User: The target is NAD(P)H-quinone oxidoreductase subunit I: MRKETLAAGGASALGKTRRGFCMSKYSIGINKKWCKSCGICIDFCPKNVLGFDEDGKVTLVNEEDCIGCEMCERRCPDYAIKVEGKAK
The starting antibody Fv, numbered sequentially along each chain, is: VH: QVQLVQSGAEVKKPGASVKVSCKASGYTSDEDWMHWVRQAPGQGLEWMGRINLLFGYIKYAPRLQDRVTMTRDTSTSTVYMELSSLRSEDTAVYYCARRVLDPDEPGRTRSYWGQGTTVTVSS VL: DVVMTQSPLSLPVTLGQPASISCKSSQSLVDSYGNNYLNWFQQRPGQSPRRLIYKASTRDSGVPDRFSGSGSGTDFTLKISRVEAEDVGVYYCMQPRLSSWTFGQGTRLEIK

Modelled complex:
Amino acid sequence: MRKETLAAGGASALGKTRRGFCMSKYSIGINKKWCKSCGICIDFCPKNVLGFDEDGKVTLVNEEDCIGCEMCERRCPDYAIKVEGKAK
Amino acid sequence: QVQLVQSGAEVKKPGASVKVSCKASGYTSDEDWMHWVRQAPGQGLEWMGRINLLFGYIKYAPRLQDRVTMTRDTSTSTVYMELSSLRSEDTAVYYCARRVLDPDEPGRTRSYWGQGTTVTVSS
Amino acid sequence: DVVMTQSPLSLPVTLGQPASISCKSSQSLVDSYGNNYLNWFQQRPGQSPRRLIYKASTRDSGVPDRFSGSGSGTDFTLKISRVEAEDVGVYYCMQPRLSSWTFGQGTRLEIK
């Protein structure tokens, strides 16, 4: 398990991306209206896919790095986040 | 108008603990986080962690997680940061900080910082 | 972890002249919707930090318009169009987006 808070992979992974085709096997839906800003999903994401927006709501920062573990969905007490298993 | 008022300066010996308070007054949102940041003399800013006032969710900085405890008292809108097993390198000014949604301008926020609490650790 | 690197670390400036401070992030600070989450803070001597700019370019309320922020992704700049005596202090960039906050090392602005 990598502790990936050092930028070793983050900035280049954020560079993104896919050469005109989708590389991600997973899509993440966010309902910011339901989000209560608890930060649980952000804190437990092993791949740093999620972050805070300016309103303190969850926002999607590295969708392509999602591994589909569903920890964010399972832990969200407000049902504000869903993980779907297909490329978008 | 939000104000963050912190407890007064502390002088401690190595091995002791310190507990700093931060009281929020004025408009607040229950969904906002209170952050703690410290600054050793002549040094930059170091984030220590955050606590959600309403729900009590906490994230600590990994370097400090074994020695820091954050708590809150929702009835007084006060958060506390306690640092145990103090060392001389813990001498710093300790700040609480928060961001609140601007009630008058949707999509904007306001940033508030406490006045700082000087903690001196010396033998 | 995210590393935030500022330059210069010391910035002597003549009153009335412009100043520019660079901040580089080891990770991109843009989200999937195109918003850049980079803040600039000012700390005057003996005072608490004060936010000047958020979302890379949005000036906080009460901040003079001689302060401006720009940049995207990993490279950000704070500019002061005409430095005044009250601008003396240390300037920090900061990312608030991820699980923790990360500050740059600070840039000390002094009047020559």
């Amino acid at each position: 398990m990598r502790k990936e808070t050092l930028a070793a992979g983050g900035a280049s992974a954020l560079g993104k991306t896919r050469r005109g085709f989708c590389m991600s096997k997973y899509s993440i839906g966010i309902n910011k209206k339901w989000c209560k800003s608890c930060g649980i999903c952000i804190d437990f994401c092993p791949k740093n896919v999620l972050g805070f927006d300016e309103d303190g709501k969850v926002t999607l920062v590295n969708e392509e790095d999602c591994i589909g573990c569903e920890m964010c969905e399972r832990r969200c007490p407000d049902y504000a986040i869903k993980v779907e298993g297909k490329a978008k | 108008q939000v104000q963050l008022v912190q407890s007064g300066a502390e002088v401690k010996k190595p091995g002791a603990s310190v507990k700093v308070s931060c009281k929020a007054s004025g408009y607040t949102s229950d969904e906002d986080w209170m952050h703690w940041v410290r600054q050793a003399p002549g040094q930059g800013l170091e984030w220590m962690g955050r606590i959600n006032l309403l729900f009590g969710y906490i994230k600590y900085a990994p370097r400090l997680q074994d020695r820091v405890t954050m708590t809150r008292d929702t009835s007084t809108s006060t958060v506390y940061m306690e640092l145990s097993s103090l060392r001389s390198e813990d001498t710093a000014v300790y700040y609480c900080a928060r961001r609140v949604l601007d009630p008058d301008e949707p999509g904007r926020t306001r940033s508030y910082w406490g006045q700082g609490t000087t903690v001196t650790v010396s033998s | 972890d995210v590393v935030m690197t500022q330059s210069p670390l010391s910035l002597p400036v003549t009153l009335g002249q412009p100043a520019s401070i660079s901040c580089k992030s080891s990770q991109s600070l843009v989200d999937s919707y195109g918003n850049n989450y980079l803040n600039w803070f000012q700390q005057r001597p003996g005072q608490s930090p004060r936010r000047l700019i958020y979302k890379a370019s949005t000036r906080d309320s009460g901040v003079p318009d001689r302060f401006s922020g720009s940049g995207s992704g990993t490279d950000f700049t704070l500019k002061i169009s005409r430095v005044e005596a009250e601008d003396v202090g240390v300037y920090y960039c900061m990312q608030p987006r991820l699980s923790s906050w990360t500050f740059g090392q600070g840039t000390r602005l002094e009047i020559k």

Advisor: All structures and binding outcomes here are computed predictions, not measurements.

User: With H: and L: marking the antibody chains and target residues unprefixed, the first trial is H:Arg99 to Phe with L:Gln27 to Met. What happens?

Advisor: The starting design has no reliable placement on the target, so the old contacts are unknown. The pair is predicted to diminish binding. The variant's placement is also uncertain, leaving no structural explanation.

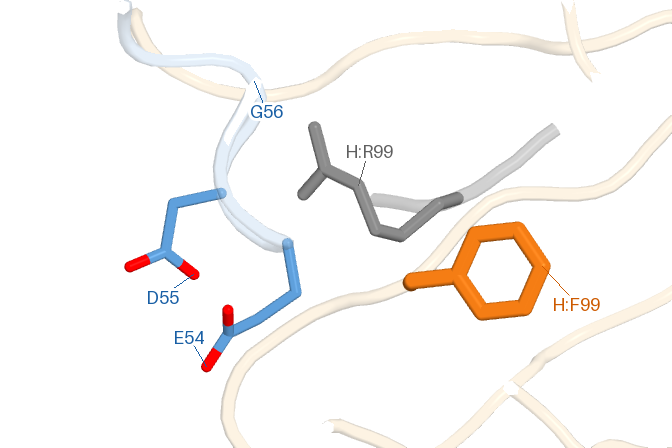
H:Arg99 to Phe, with the old side chain gray, the new one orange, and target Glu54, Asp55 and Gly56 blue. These views use one predicted model apiece and draw its polar contacts as dashes; some don't hold up in repeat predictions, and the text doesn't count them.

User: What about H:Thr109 to Asp?

Advisor: This CDR-H3 threonine has no assignable partners in the starting design. Aspartate is predicted to diminish binding, and its contacts are equally unclear.

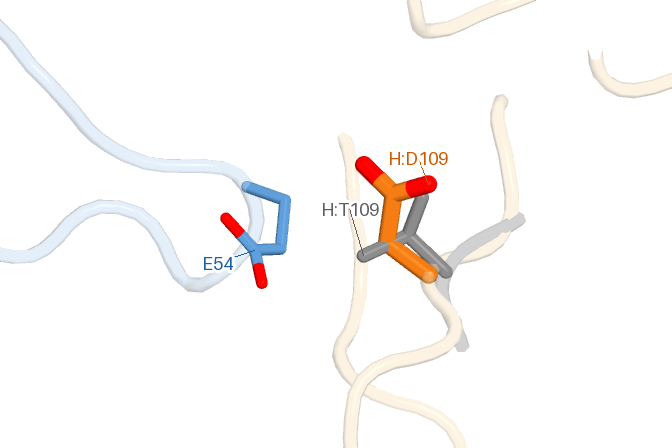
H:Thr109 to Asp, with target Glu54.

User: And H:Tyr57 to Phe with L:Tyr33 to Ala?

Advisor: What these CDR-H2 and CDR-L1 tyrosines touch is unresolved. The prediction is diminished binding. Without a dependable complex, neither the lost hydroxyl nor the lost ring can be blamed.

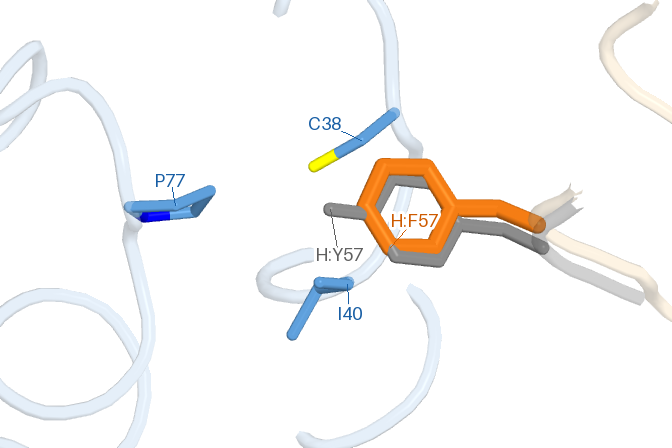
H:Tyr57 to Phe, with target Cys38, Ile40 and Pro77.

User: How do L:Tyr37 to Asn and L:Ser99 to Thr fare?

Advisor: These residues lie in CDR-L1 and CDR-L3, with undetermined contacts. Together the mutations are predicted to diminish binding. The docking remains too uncertain to say why.

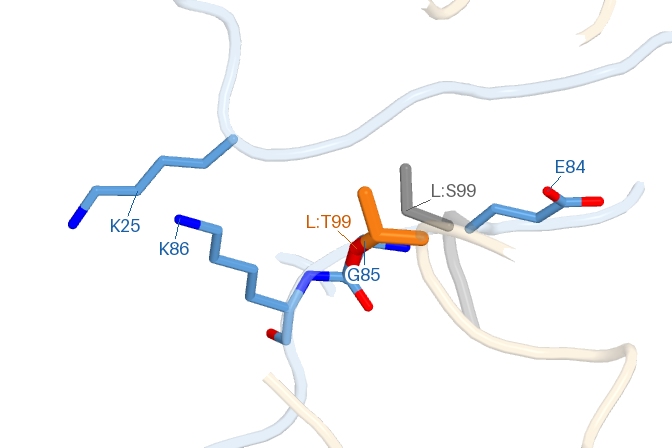
L:Ser99 to Thr, with the old binder overlaid on the new pose and target Lys25, Glu84, Gly85 and Lys86.

User: What about L:Tyr33 to Met with L:Arg97 to Tyr?

Advisor: Neither old residue has known partners. This pair is predicted to boost binding greatly and becomes the best design so far. In CDR-L3, L:Tyr97 rests against Gly51, Thr59 and Val61 and forms a backbone-to-backbone hydrogen bond with Phe52. L:Met33 makes no consistent contact. An uncharged side chain may suit that patch better than arginine, though either mutation could be responsible.

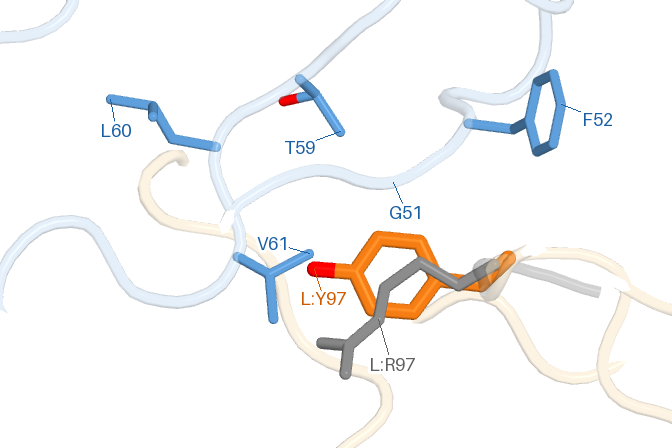
L:Arg97 to Tyr, with target Gly51, Phe52, Thr59 and Val61.

User: And H:Thr109 to His?

Advisor: The threonine now lies against Glu54 and hydrogen-bonds to it. Histidine is predicted to diminish binding sharply. It still touches Glu54, but the hydrogen bond disappears, along with the L:Arg51 salt bridge to Glu54 and the L:Asp31 contact with Thr59. The bulkier ring probably disrupts the polar network around the glutamate.

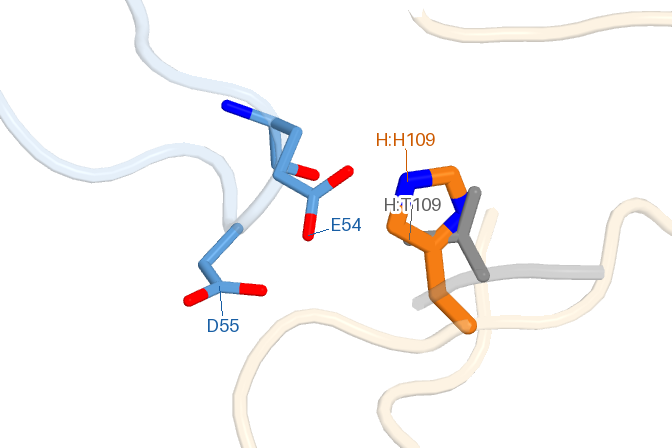
H:Thr109 to His, with target Glu54 and Asp55.

User: What does H:Phe55 to Tyr do?

Advisor: This CDR-H2 phenylalanine only grazes Lys36. Tyrosine is predicted to boost binding and is carried forward. It sits against Cys38, Pro77 and Asp78 and hydrogen-bonds to Asp78, suggesting that the added hydroxyl anchors the ring. Nearby, H:Glu31 gains a salt bridge to Lys36, H:Trp33 reaches Phe52 and H:Asn52 bonds to the Ser37 backbone, while H:Tyr57 leaves Cys38.

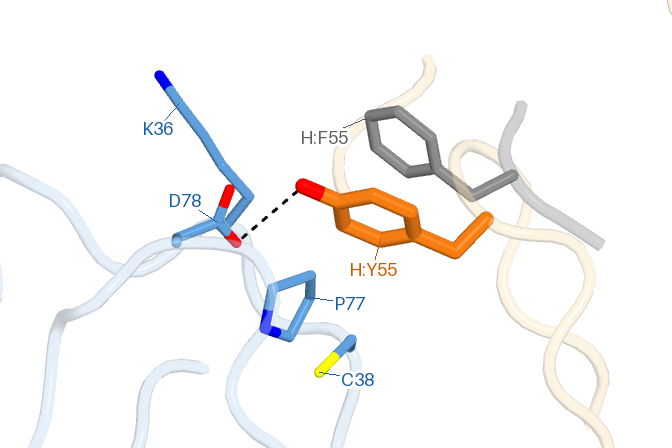
H:Phe55 to Tyr, with target Lys36, Cys38, Pro77 and Asp78.

User: How about H:Leu101 to Lys?

Advisor: The leucine, in CDR-H3, leans on Asp55. Predicted binding is essentially unchanged, so leucine stays. Lysine keeps that contact but brings its positive charge near Lys57, perhaps offsetting any attraction to the aspartate. H:Arg99 gains packing against Glu54, while L:Ser32 loses packing against Leu60.

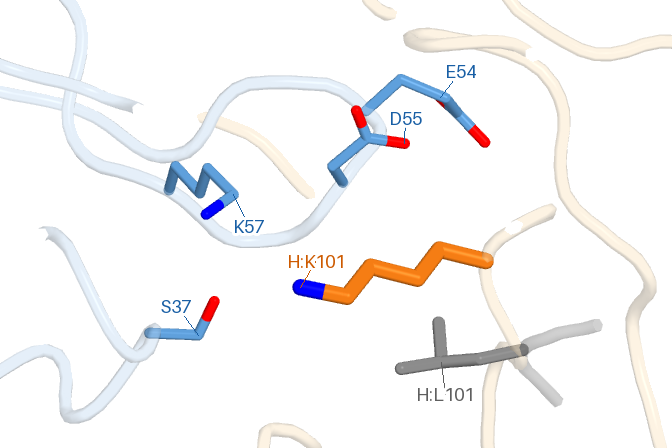
H:Leu101 to Lys, with target Ser37, Glu54, Asp55 and Lys57.

User: And H:Trp33 to Asn with H:Leu101 to Arg?

Advisor: The CDR-H1 tryptophan covers Cys38, Gly39 and Phe52 and hydrogen-bonds to the Ser37 backbone; the leucine touches Asp55. A boost in binding is predicted, making this the best design so far. H:Asn33 keeps only the hydrogen bond. H:Arg101 still touches Asp55 and, despite approaching Lys57, adds hydrogen bonds to Ser37 and the Asp55 backbone. H:Arg99 also settles against Glu54. Arginine's branched tip may allow bonds that lysine lacks, but neither mutation is tested alone.

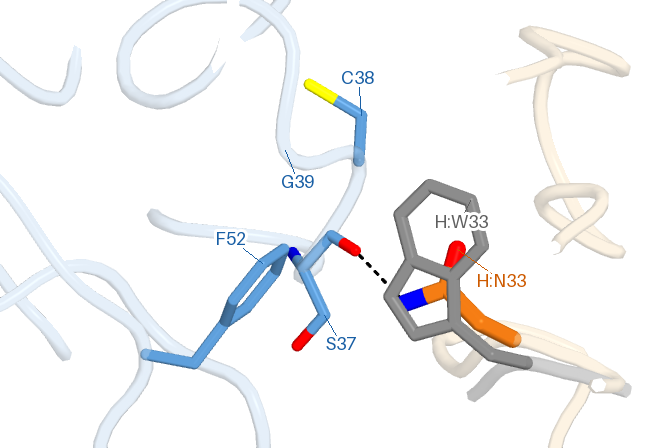
H:Trp33 to Asn, with target Ser37, Cys38, Gly39 and Phe52.

User: What happens with H:Asn52 to Met?

Advisor: This CDR-H2 asparagine bonds to the Ser37 backbone and touches Cys38. Binding is predicted to hold level, and the mutation is not kept. Methionine lies along Lys36, Ser37 and Cys38, possibly making up in packing for the lost hydrogen bond.

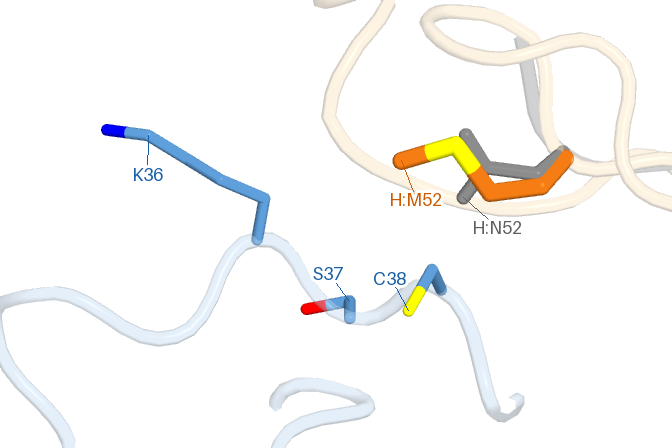
H:Asn52 to Met, with the old binder overlaid on the new pose and target Lys36, Ser37 and Cys38.

User: And H:Asn52 to Leu with L:Tyr97 to Val?

Advisor: The asparagine has those same contacts, and the tyrosine spans Gly51, Thr59 and Val61. Predicted binding barely moves, so neither is replaced. Leucine touches Ser37 and Cys38. Valine retains Gly51 and the backbone bond to Phe52, while L:Leu98 loses Val61. The aromatic ring therefore seems dispensable, at least in this pairing.

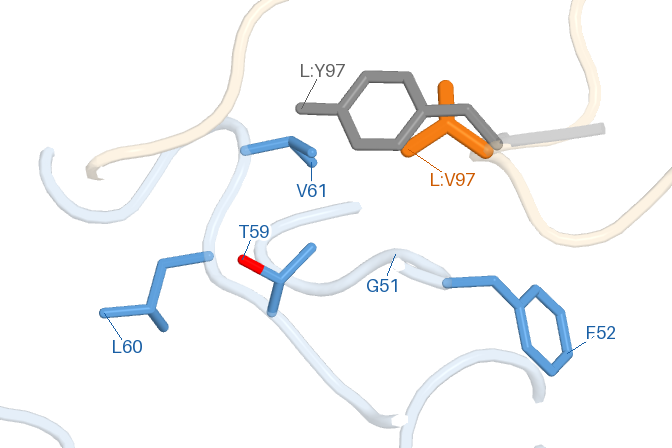
L:Tyr97 to Val, with target Gly51, Phe52, Thr59 and Val61.

User: What about H:Thr109 to Ser?

Advisor: The threonine still touches and hydrogen-bonds to Glu54. No appreciable change in binding is predicted, and threonine stays. Serine preserves both interactions, although H:Arg101 loses its hydrogen bonds. Given the aspartate and histidine results, a small, neutral hydroxyl side chain appears to fit here.

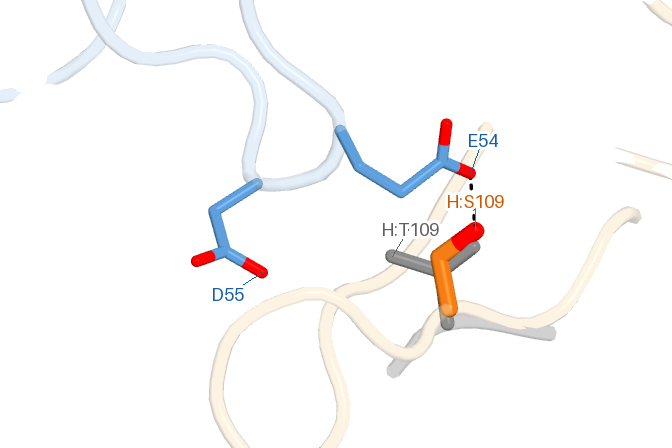
H:Thr109 to Ser, with target Glu54 and Asp55.

User: How does L:Tyr37 to Gln fare?

Advisor: The tyrosine lies across Asp53 and Glu54. Glutamine leaves predicted binding about the same and is not adopted. It touches only Glu54. L:Asp31 releases Thr59 and L:Ser32 loses its backbone bond to Leu60, but new hydrogen bonds may compensate, from L:Ser32 to Thr59 and from L:Tyr97 to the Leu60 backbone.

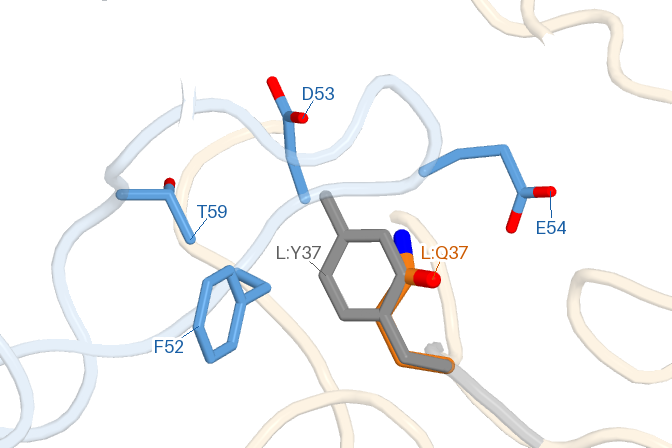
L:Tyr37 to Gln, with target Phe52, Asp53, Glu54 and Thr59.

User: And H:Glu31 to Gln with L:Lys55 to Arg?

Advisor: The CDR-H1 glutamate forms a salt bridge with Lys36, and the CDR-L2 lysine touches Glu54. The pair is predicted to be neutral for binding and is set aside. Both new residues keep those neighbors. Glutamine trades the salt bridge for a bond from its backbone to Ser37, and H:Arg101 loses its hydrogen bonds. That salt bridge looks replaceable.

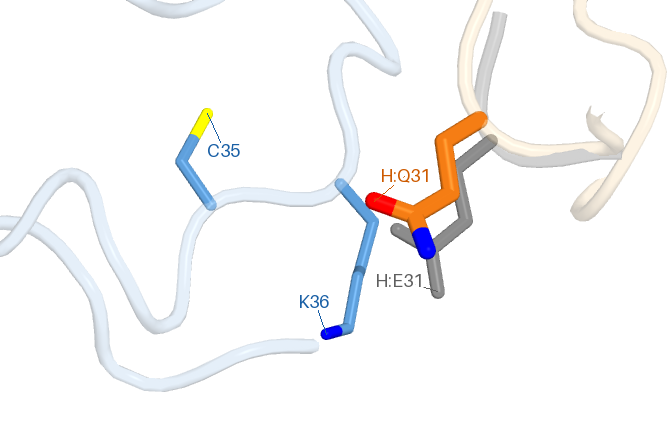
H:Glu31 to Gln, with target Cys35 and Lys36.

User: What about H:Asn33 to Thr with L:Ser99 to Thr?

Advisor: The asparagine hydrogen-bonds to the Ser37 backbone, and the serine to Asp43. Modelled binding stays similar, so both remain. H:Thr33 just brushes Ser37, and L:Thr99 skims Ile42, Asp43 and Phe52. The contacts do not explain why losing both bonds costs so little.

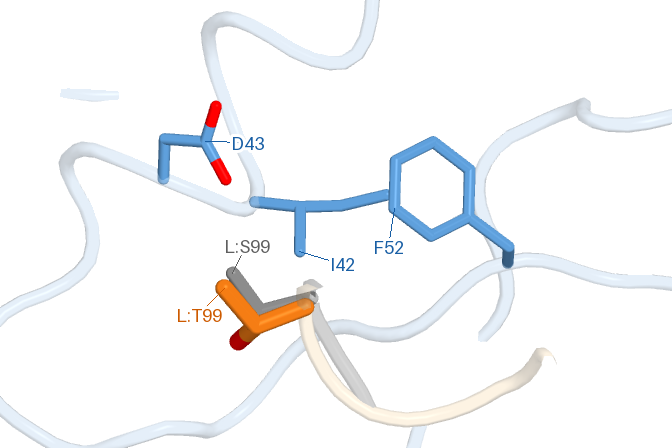
L:Ser99 to Thr, with target Ile42, Asp43 and Phe52.

User: And H:Leu54 to Phe with L:Asp31 to Ser?

Advisor: The CDR-H2 leucine rests on Lys36, while the CDR-L1 aspartate touches and hydrogen-bonds to Thr59. Binding is predicted to stay steady, and neither mutation is kept. Phenylalanine remains on Lys36, and serine scarcely reaches Leu60. The H:Glu31 salt bridge and the H:Tyr55 contact with Cys38 vanish, perhaps balanced by new bonds from H:Asn52 and L:Ser32 to the backbones of Lys36 and Leu60, respectively.

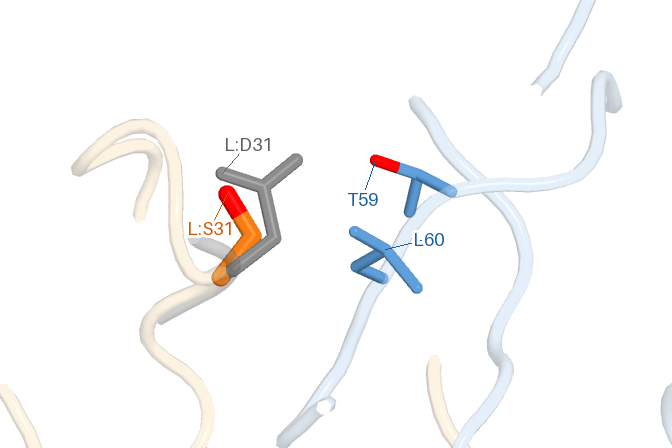
L:Asp31 to Ser, with target Thr59 and Leu60.

User: Which design is best overall?

Advisor: The one carrying H:Trp33 to Asn, H:Phe55 to Tyr, H:Leu101 to Arg, L:Tyr33 to Met and L:Arg97 to Tyr. Together these are predicted to boost binding greatly over the start, with a confidently modelled interface. Its sequence is: VH: QVQLVQSGAEVKKPGASVKVSCKASGYTSDEDNMHWVRQAPGQGLEWMGRINLLYGYIKYAPRLQDRVTMTRDTSTSTVYMELSSLRSEDTAVYYCARRVRDPDEPGRTRSYWGQGTTVTVSS VL: DVVMTQSPLSLPVTLGQPASISCKSSQSLVDSMGNNYLNWFQQRPGQSPRRLIYKASTRDSGVPDRFSGSGSGTDFTLKISRVEAEDVGVYYCMQPYLSSWTFGQGTRLEIK

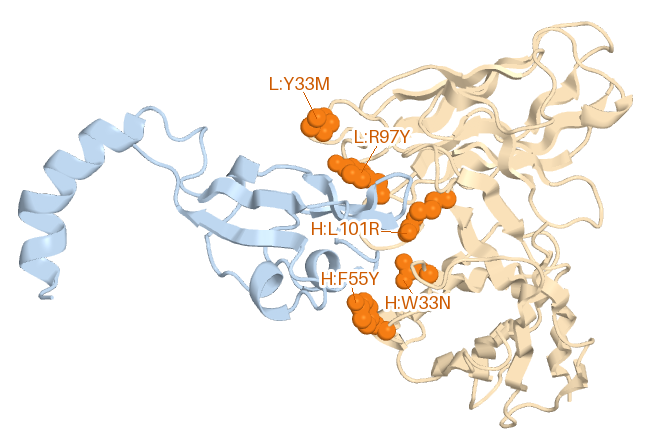
The final complex, with the target pale blue, the binder pale orange and the mutated side chains as orange spheres.

User: What does this target want from a binder?

Advisor: The predictions favor positive charges and hydroxyls facing its acidic residues. Glu54 takes salt bridges from H:Arg99 and L:Arg51, plus a hydrogen bond from threonine or serine at H:109. Asp43 pairs with H:Arg50 and H:Tyr57. Asp78 suits tyrosine at H:55, the only gain traced to a single mutation.

They also favor an uncharged residue, tyrosine or valine, at L:97 beside Gly51 and Phe52, and arginine at H:101 against Asp55 when paired with a small polar residue at H:33. The edge from Lys36 to Cys38 appears tolerant, accepting polar or hydrophobic side chains at H:52. The clearest things to avoid are bulk at H:109, probably negative charge there too, and removing the hydroxyl at H:55.